Designing a minibinder against a Phytophthora protein phosphatase

A phenylalanine on a target helix, beside a run of largely hydrophobic strands, is the landmark of this site. The target is a protein phosphatase from Phytophthora, possibly a single domain of it, and the binder is a 63-residue minibinder whose strands pair with the target's.

Target sequence: MGEQFELNIQEGDVIVLGTDGLFDNLFPKQITSLLDTVLPSSSELDQHSMEKVASCIAHTAHKAAKGTKTKTPFALAAQEAGYEYLGGKMDDITVITSLVTATEK

Starting binder: RELELIQGPVNELDVALYADGNTLTIEVFPEEDRTLGVWIFSRRKDSYEIREYVEIRVPPENQ

The two are predicted to dock like this:
């Protein structure tokens, strides 16, 4: 048995679920930019486009994690806590994407 | 009309996502001990925007 969380959705929404490796290394606007860049028009969205954008997000997070001077959420948070830190944080990166679609008939 | 989810990659996390009406349910199983972030993006014209965001299993506030 698990804990349940509920969110509102509508047709055409894209759901992105990720672990710390995503959110420590990419800012939300970077994720939005990847969606805008990678995804085709609404009528062409499918499983392949979801898989492709998830891979792009994960790859981008991984590149940021390997960076030694990259500005990342982790580095910003560390600096706010008083540490001298630049770059990303190497961590496991899992990104799950899903498309909300309607079944008509 | 019914809403359903088309998942991209294989889910390797200990979570389940499913749609029921206009509600996304996220079930997080006890084996999953990592902090998760869930973003709902809606498309407006040619760009996406964040409509909702939730962090699940947020670590306790640190000293």
């Amino acid at each position: 048995m698990g804990e349940q969380f509920e969110l509102n959705i509508q047709e055409g929404d894209v759901i992105v679920l990720g672990t710390d490796g995503l959110f420590d290394n990419l800012f939300p606007k970077q994720i939005t930019s990847l969606l805008d860049t990678v995804l085709p028009s609404s009528s062409e969205l499918d499983q392949h486009s979801m898989e492709k954008v998830a891979s792009c997000i994960a790859h981008t997070a991984h590149k940021a994690a390997k960076g030694t001077k990259t500005k990342t959420p982790f580095a910003l948070a560390a600096q706010e806590a008083g540490y001298e830190y630049l770059g990303g944080k190497m961590d496991d990166i899992t990104v799950i994407t899903s498309l909300v679609t309607a079944t008509e008939k | 009309r019914e809403l359903e989810l088309i998942q991209g990659p294989v889910n390797e996390l200990d979570v389940a996502l499913y749609a029921d009406g206009n509600t996304l349910t996220i079930e997080v199983f006890p084996e999953e001990d990592r902090t998760l972030g869930v973003w709902i993006f809606s498309r407006r014209k040619d760009s996406y925007e964040i409509r909702e965001y939730v962090e699940i299993r947020v670590p306790p506030e640190n000293q």

All structures and outcomes here come from computation, not measurement. Each trial mutates the parent sequence, meaning the best binder so far. Residues belong to the binder unless marked as the target's.

Trial 1. Q: R34 and L36 rest on target T19, S42 hydrogen-bonds to target D13, and I56 meets target F5. Is predicted binding weaker or stronger with R34I/L36I/S42E/I56L? A: Neither, so the parent sequence stays. I36 shifts to target L17 and E42 loses the hydrogen bond, which seems dispensable here.

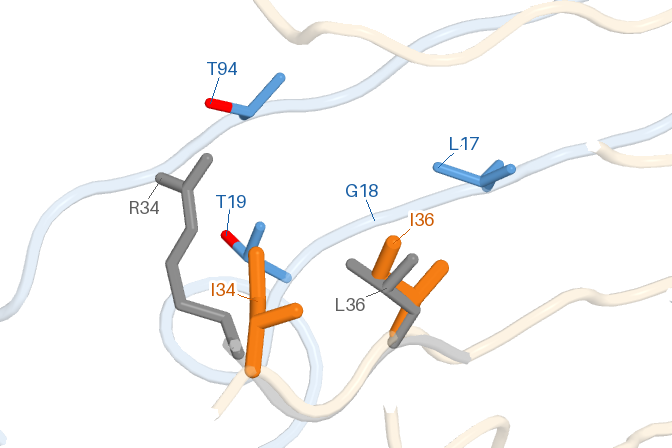
L36I and R34I near target L17 and T19, with old side chains gray, new ones orange and target residues blue. In every panel, a dashed line is a polar contact in that particular model; the description keeps to bonds found in a majority of the models.

Trial 2. Q: E2 and G37 pair with the backbone of target T103 and G18, R43 contacts target S41 and S42, and Y53 has no steady partner. How would E2K/G37A/R43H/Y53L change the modelled interaction? A: It likely wouldn't. Both pairings survive, and A37 reaches target F23, perhaps offsetting the contacts H43 gives up.

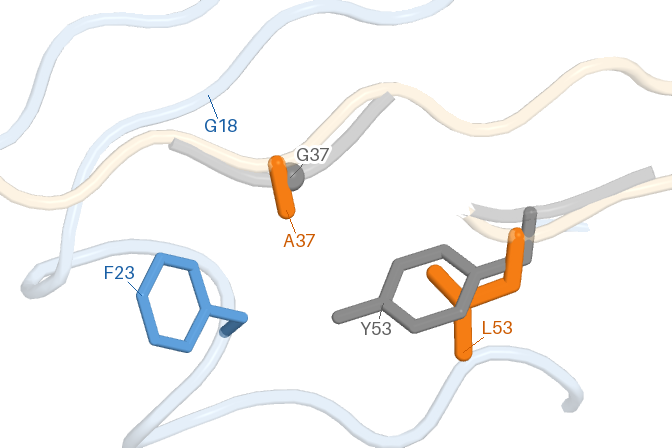
G37A and Y53L with target G18 and F23.

Trial 3. Q: L5 lies against target V100, A19 grazes target I9, and L24 nestles among target L7, I9 and I15. True or false: L5A/A19G/L24R is predicted to cost binding. A: True, a great deal. R24 keeps its backbone pairing but packs only against target I9, and A5 leaves target V100. Lost hydrophobic packing and a charge in a greasy patch are likely causes.

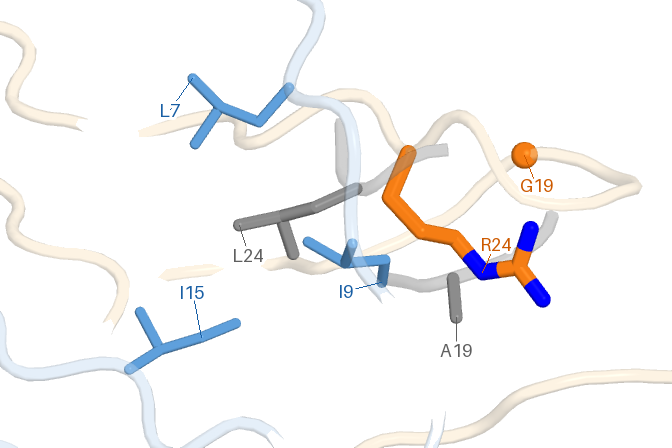
L24R and A19G with target L7, I9 and I15.

Trial 4. Q: Binder L17 touches target L17, I26 pairs with target F5, and L36 meets target T19. Predicted gain, loss or no change from L17Y/I26V/L36V? A: No change. Y17 adds a hydrogen bond to target S98 while V36 loses its packing, possibly an even trade.

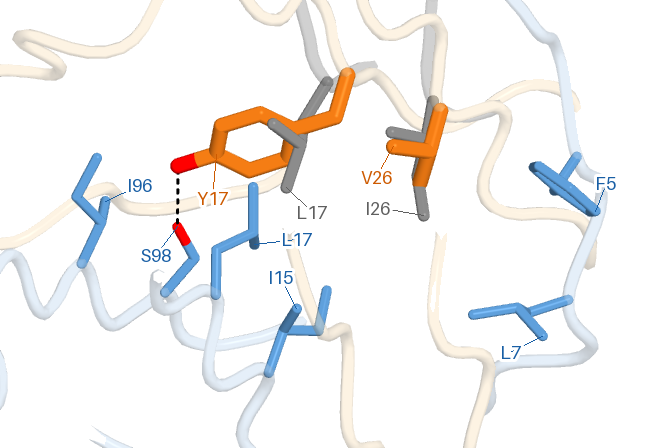
I26V and L17Y with target F5, L17 and S98.

Trial 5. Q: R1 forms a salt bridge with target E11, I26 pairs with target F5, T35 skims target D20, and E52 touches target L7. Is the binder with R1K/I26P/T35S/E52R expected to be weaker or stronger? A: Neither. The salt bridge goes, as does the pairing at 26, since proline lacks an amide hydrogen. A new backbone bond from S35 to target D20 may compensate.

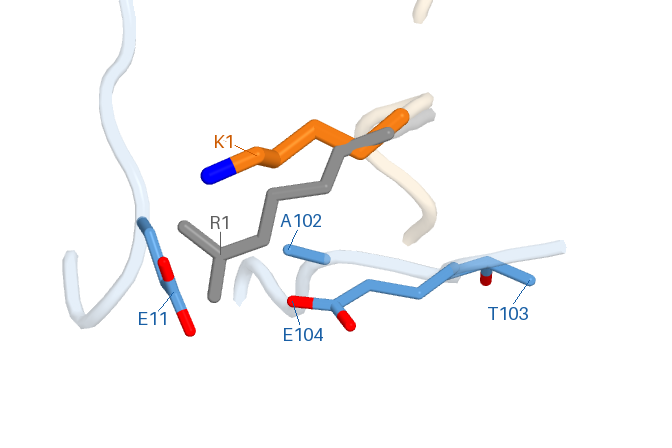
R1K with target E11 and A102.

Trial 6. Q: L5 and Q7 touch target V100 and I96, F41 sits against target V16, I31, T32 and L35, and R51 forms a salt bridge with target D13. How would L5Y/Q7R/F41E/R51M change predicted binding? A: It would weaken it greatly. E41 loses target V16 and I31, and M51 has no steady contact. Charging a hydrophobic patch and breaking the salt bridge probably both hurt.

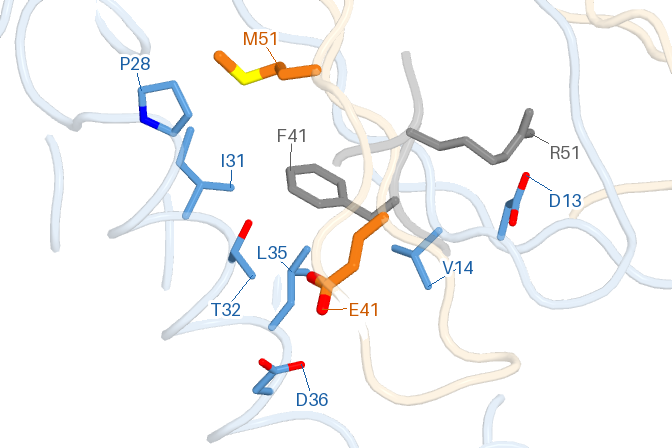
F41E and R51M with target D13, I31, T32 and L35.

Trial 7. Q: E2 pairs with target T103, loop residue L13 touches target T19 and T94, and Y53 is free. True or false: E2T/L13M/Y53E would cost binding in the model. A: False; binding is retained. T2 keeps the pairing, and M13 settles on target L17, T94 and I96, apparently an equivalent fit.

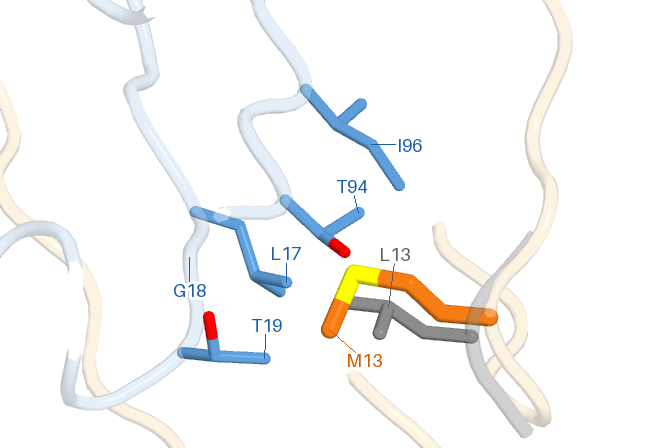
L13M with target L17, T19, T94 and I96.

Trial 8. Q: E2 pairs with target T103, I6 lies on target Q47, L99 and T101, and T35 skims target D20. Computed gain, loss or no change from E2F/I6L/T35A? A: No change. F2 reaches target K105, and L6 trades target T101 for D46. Both keep their backbone bonds, which may matter more than these side chains.

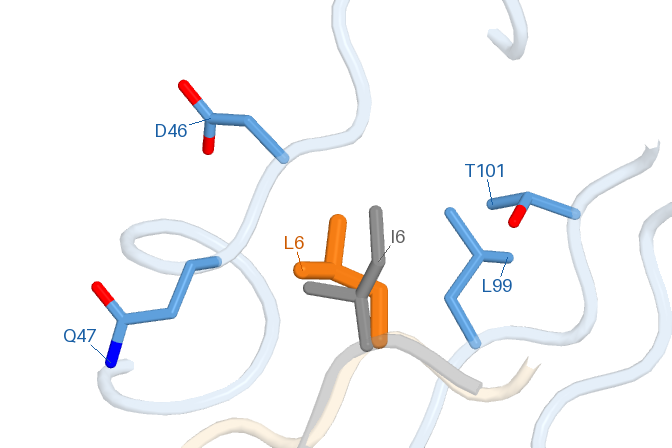
I6L with target D46, Q47, L99 and T101.

Trial 9. Q: I6 pairs with target L99, G8 bonds to target Q47 and T97, L24 touches target L7, I9 and I15, and W39 covers target V16 and F23. Is predicted binding weaker or stronger with I6Y/G8Q/L24I/W39V? A: Weaker. I24 keeps its contacts, but Q8 loses glycine's hydrogen bonds and V39 no longer packs against target V16. Glutamine may be too bulky here.

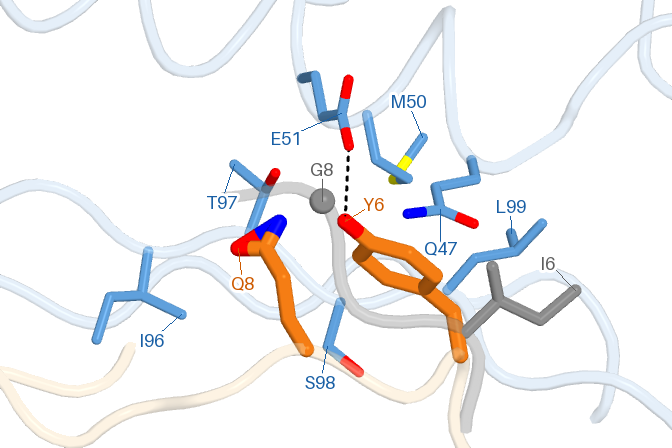
I6Y and G8Q with target Q47, T97 and L99.

Trial 10. Q: G8 bonds to target Q47 and T97, G37 pairs with target G18, and W39 covers target V16 and F23. How would G8S/G37T/W39L change the modelled interaction? A: It would strengthen it, and this becomes the parent sequence. S8 touches target M50 and adds a hydrogen bond to the backbone of target T97. T37 and L39 share target F23, and L39 also reaches target I31, plausibly a closer fit together.

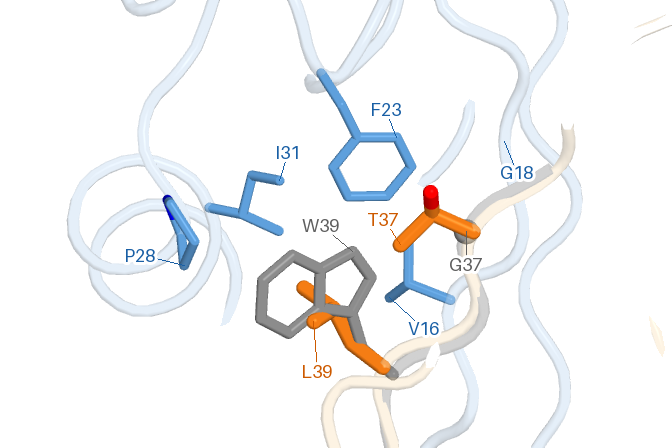
W39L and G37T with target V16, F23 and I31.

Trial 11. Q: R34 touches target T19, L39 meets target F23 and I31, and V54 grazes target L7. True or false: R34E/L39Y/V54I is expected to cost binding. A: False; it holds about level. Y39 trades target I31 for P28, while I54 packs against target F5 and L7, so the changes may balance.

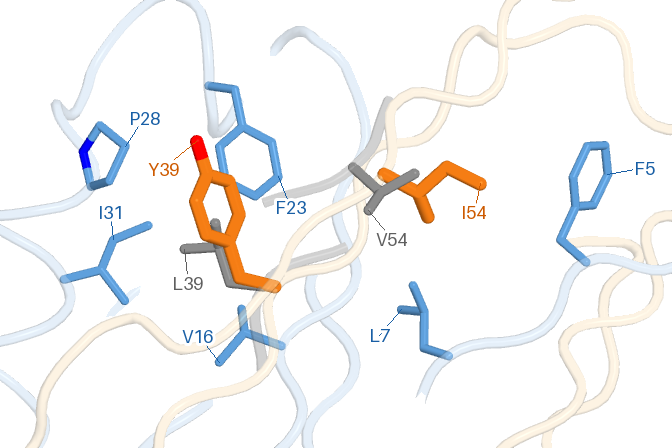
L39Y and V54I with target F5, L7, F23 and P28.

Trial 12. Q: E2 pairs with target T103, L39 meets target F23 and I31, and S42 brushes target Q10 and D13. Predicted gain, loss or no change from E2D/L39K/S42N? A: Loss. D2 gains a salt bridge to target K105 and N42 a hydrogen bond to target D13, but K39 loses target I31. A charge on this hydrophobic surface probably outweighs the polar gains.

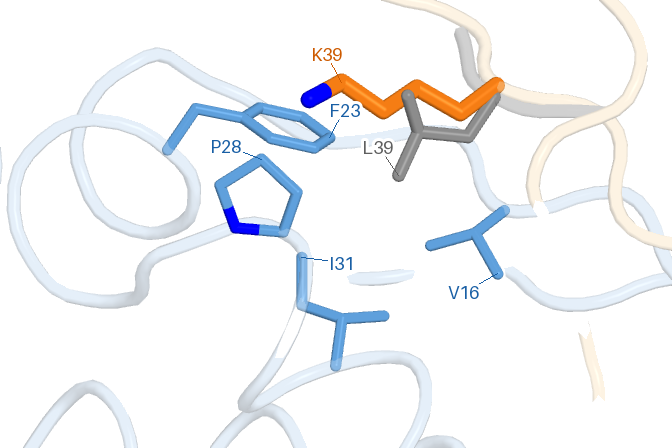
L39K with target F23 and I31.

Trial 13. Q: L3 tucks among target I9, Q10, E11, V100 and A102, F29 grazes target G2, L39 meets target F23 and I31, and R43 touches target S42. Is modelled binding weaker or stronger with L3Q/F29M/L39M/R43F? A: Weaker. M39 keeps leucine's partners, but Q3 holds only target E11 and V100, and F43 disengages. Poorer filling at position 3 is a plausible contributor.

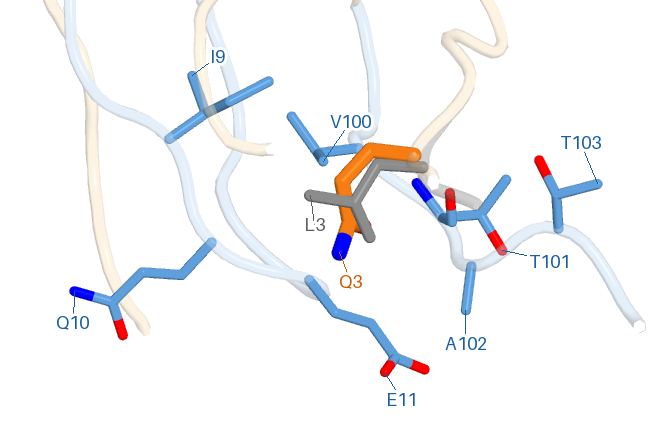
L3Q with target I9, E11, V100 and A102.

Trial 14. Q: L3 fills that same pocket, L17 brushes target I15 and L17, V28 touches target F5, and R57 grazes target E3. How would L3K/L17F/V28T/R57H change predicted binding? A: It would weaken it. F17 packs against target L17 and T28 keeps its contacts, but K3, like glutamine before it, loses target I9 and A102. The pocket seems to prefer a hydrophobic occupant.

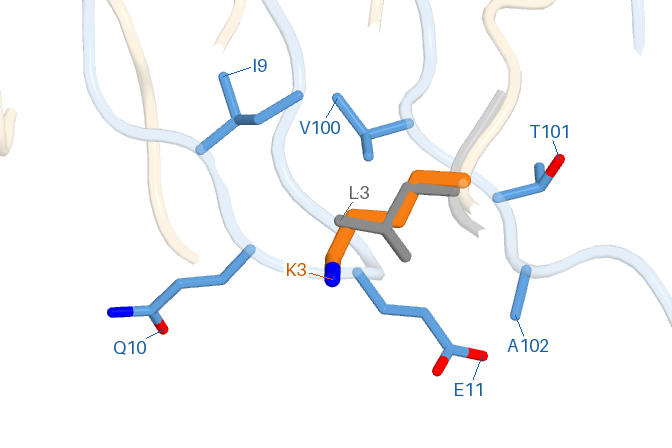
L3K with target I9, Q10, V100 and A102.

Trial 15. Q: P9 touches target Q47 and E51, T25 meets target Q4, Y48 lies on target V14, L35 and L39, and I50 on target P28. True or false: P9R/T25I/Y48W/I50L is predicted to cost binding. A: False; it gains, and becomes the parent sequence. R9 moves to target I96, I25 adds target E6, and W48 adds target D36 and L45, though L50 loosens. Broader packing may explain the gain, but no mutation is tested alone.

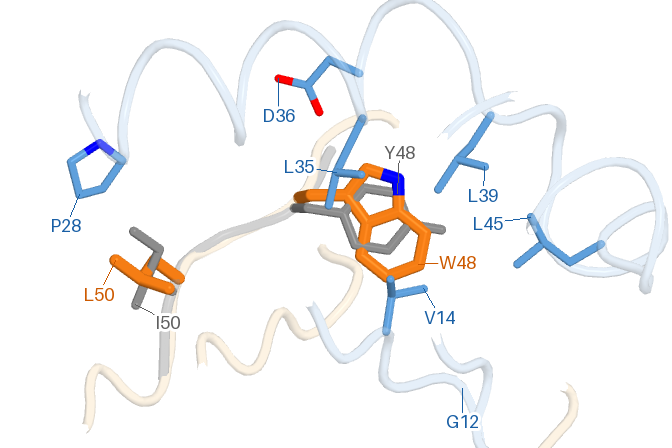
Y48W and I50L with target V14, P28, L35 and L45.

Trial 16. Q: E2 pairs with target T103, V10 pairs with target V95 and touches target A54 and A58, E12 grazes target T94, and L36 meets target L17 and T19. Computed gain, loss or no change from E2N/V10L/E12L/L36R? A: Loss. L12 finds target I96, but L10 disengages and R36 loses target L17. The end of the binder's first strand may be peeling away.

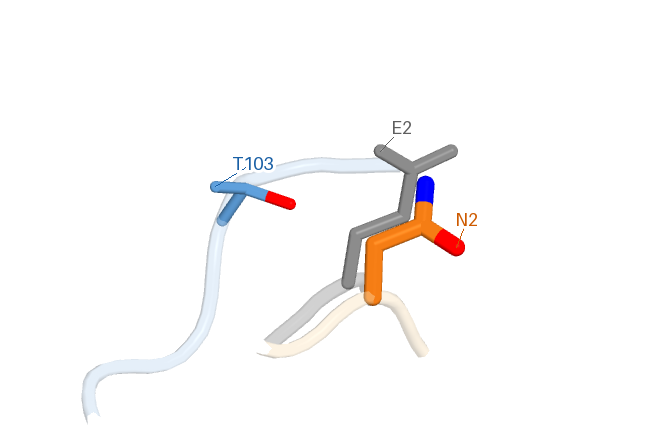
E2N with target T103.

Trial 17. Q: L36 meets target L17 and T19, S47 grazes target D36, I56 touches target F5, and P59 is free. Is predicted binding weaker or stronger with L36I/S47G/I56L/P59K? A: Stronger, and this becomes the parent sequence. I36 keeps target L17, L56 keeps target F5, and K59 just reaches target E3. These contacts don't explain the gain, and L36I and I56L also appear in the neutral first trial.

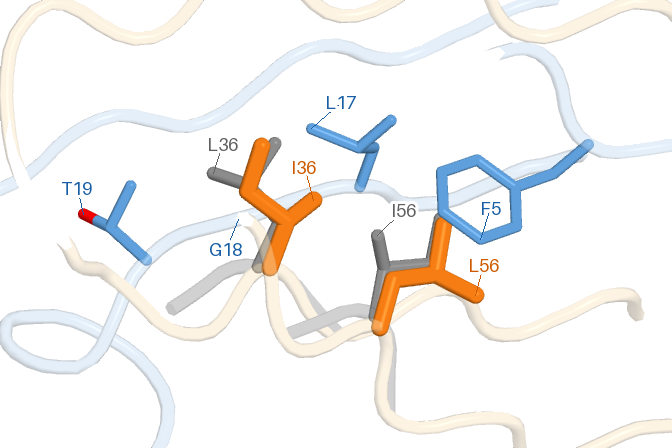
L36I and I56L with target F5, L17 and T19.

Trial 18. Q: S8 touches target M50 and E51, L39 meets target F23 and I31, R51 forms its salt bridge with target D13, and L56 rests on target F5. How would S8K/L39Y/R51Y/L56Q change the modelled interaction? A: It would weaken it sharply. K8 and Y39 add contacts, but Y51 replaces the salt bridge with a hydrogen bond, and Q56 sets a polar group against target F5. Those changes, or crowding at position 8, may be responsible.

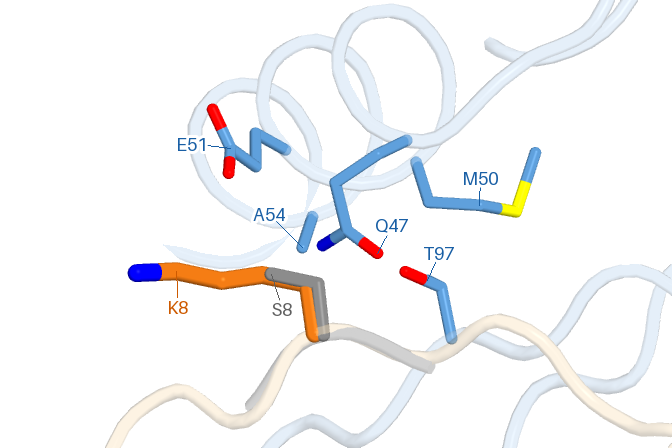
S8K with target M50, E51 and A54.

Trial 19. Q: V15 grazes target L17, L39 meets target F23 and I31, V58 touches target F5, and E61 touches target M1. True or false: V15R/L39F/V58K/E61V is expected to cost binding. A: True, and heavily. R15, K58 and V61 have no steady partners, and F39 trades target F23 for V16 and P28. Replacing strand valines with charges probably contributes.

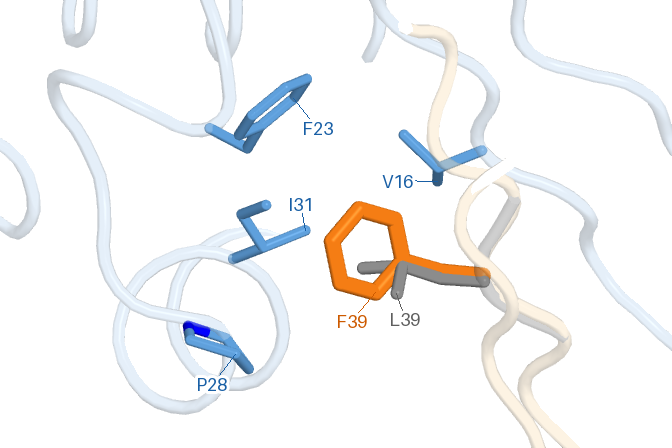
L39F with target V16, F23, P28 and I31.

The best design comes from trial 17 and is predicted to bind far better than the start, with a confidently modelled interface. It carries G8S/G37T/W39L, P9R/T25I/Y48W/I50L and L36I/S47G/I56L/P59K.

Final binder: RELELIQSRVNELDVALYADGNTLIIEVFPEEDRTITVLIFSRRKDGWELREYVELRVKPENQ

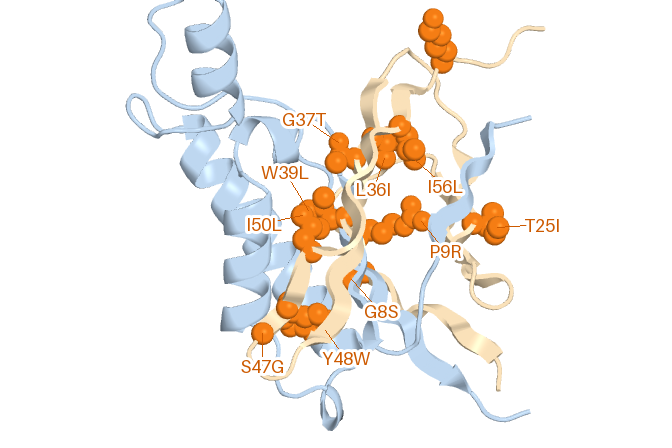
The final complex, with the target pale blue, the binder pale orange and side chains that differ from the start as orange spheres.

The predictions favor a binder whose first, third and fourth strands pair with the target's backbone, supported by hydrophobic side chains. These include L3 by target V100, L24 by target I9 and I15, V10 by target A54 and A58, F41 and W48 by target L35, and L56 and V58 on target F5. They also favor a small residue at 8, threonine at 37 with leucine at 39 around target F23, and arginine at 51 facing target D13.

Because mutations come in groups, each preference is an inference. The predictions argue against polar residues at 3, long side chains at 8, charges at 24, 39, 41 or 58, and giving up the salt bridge at 51.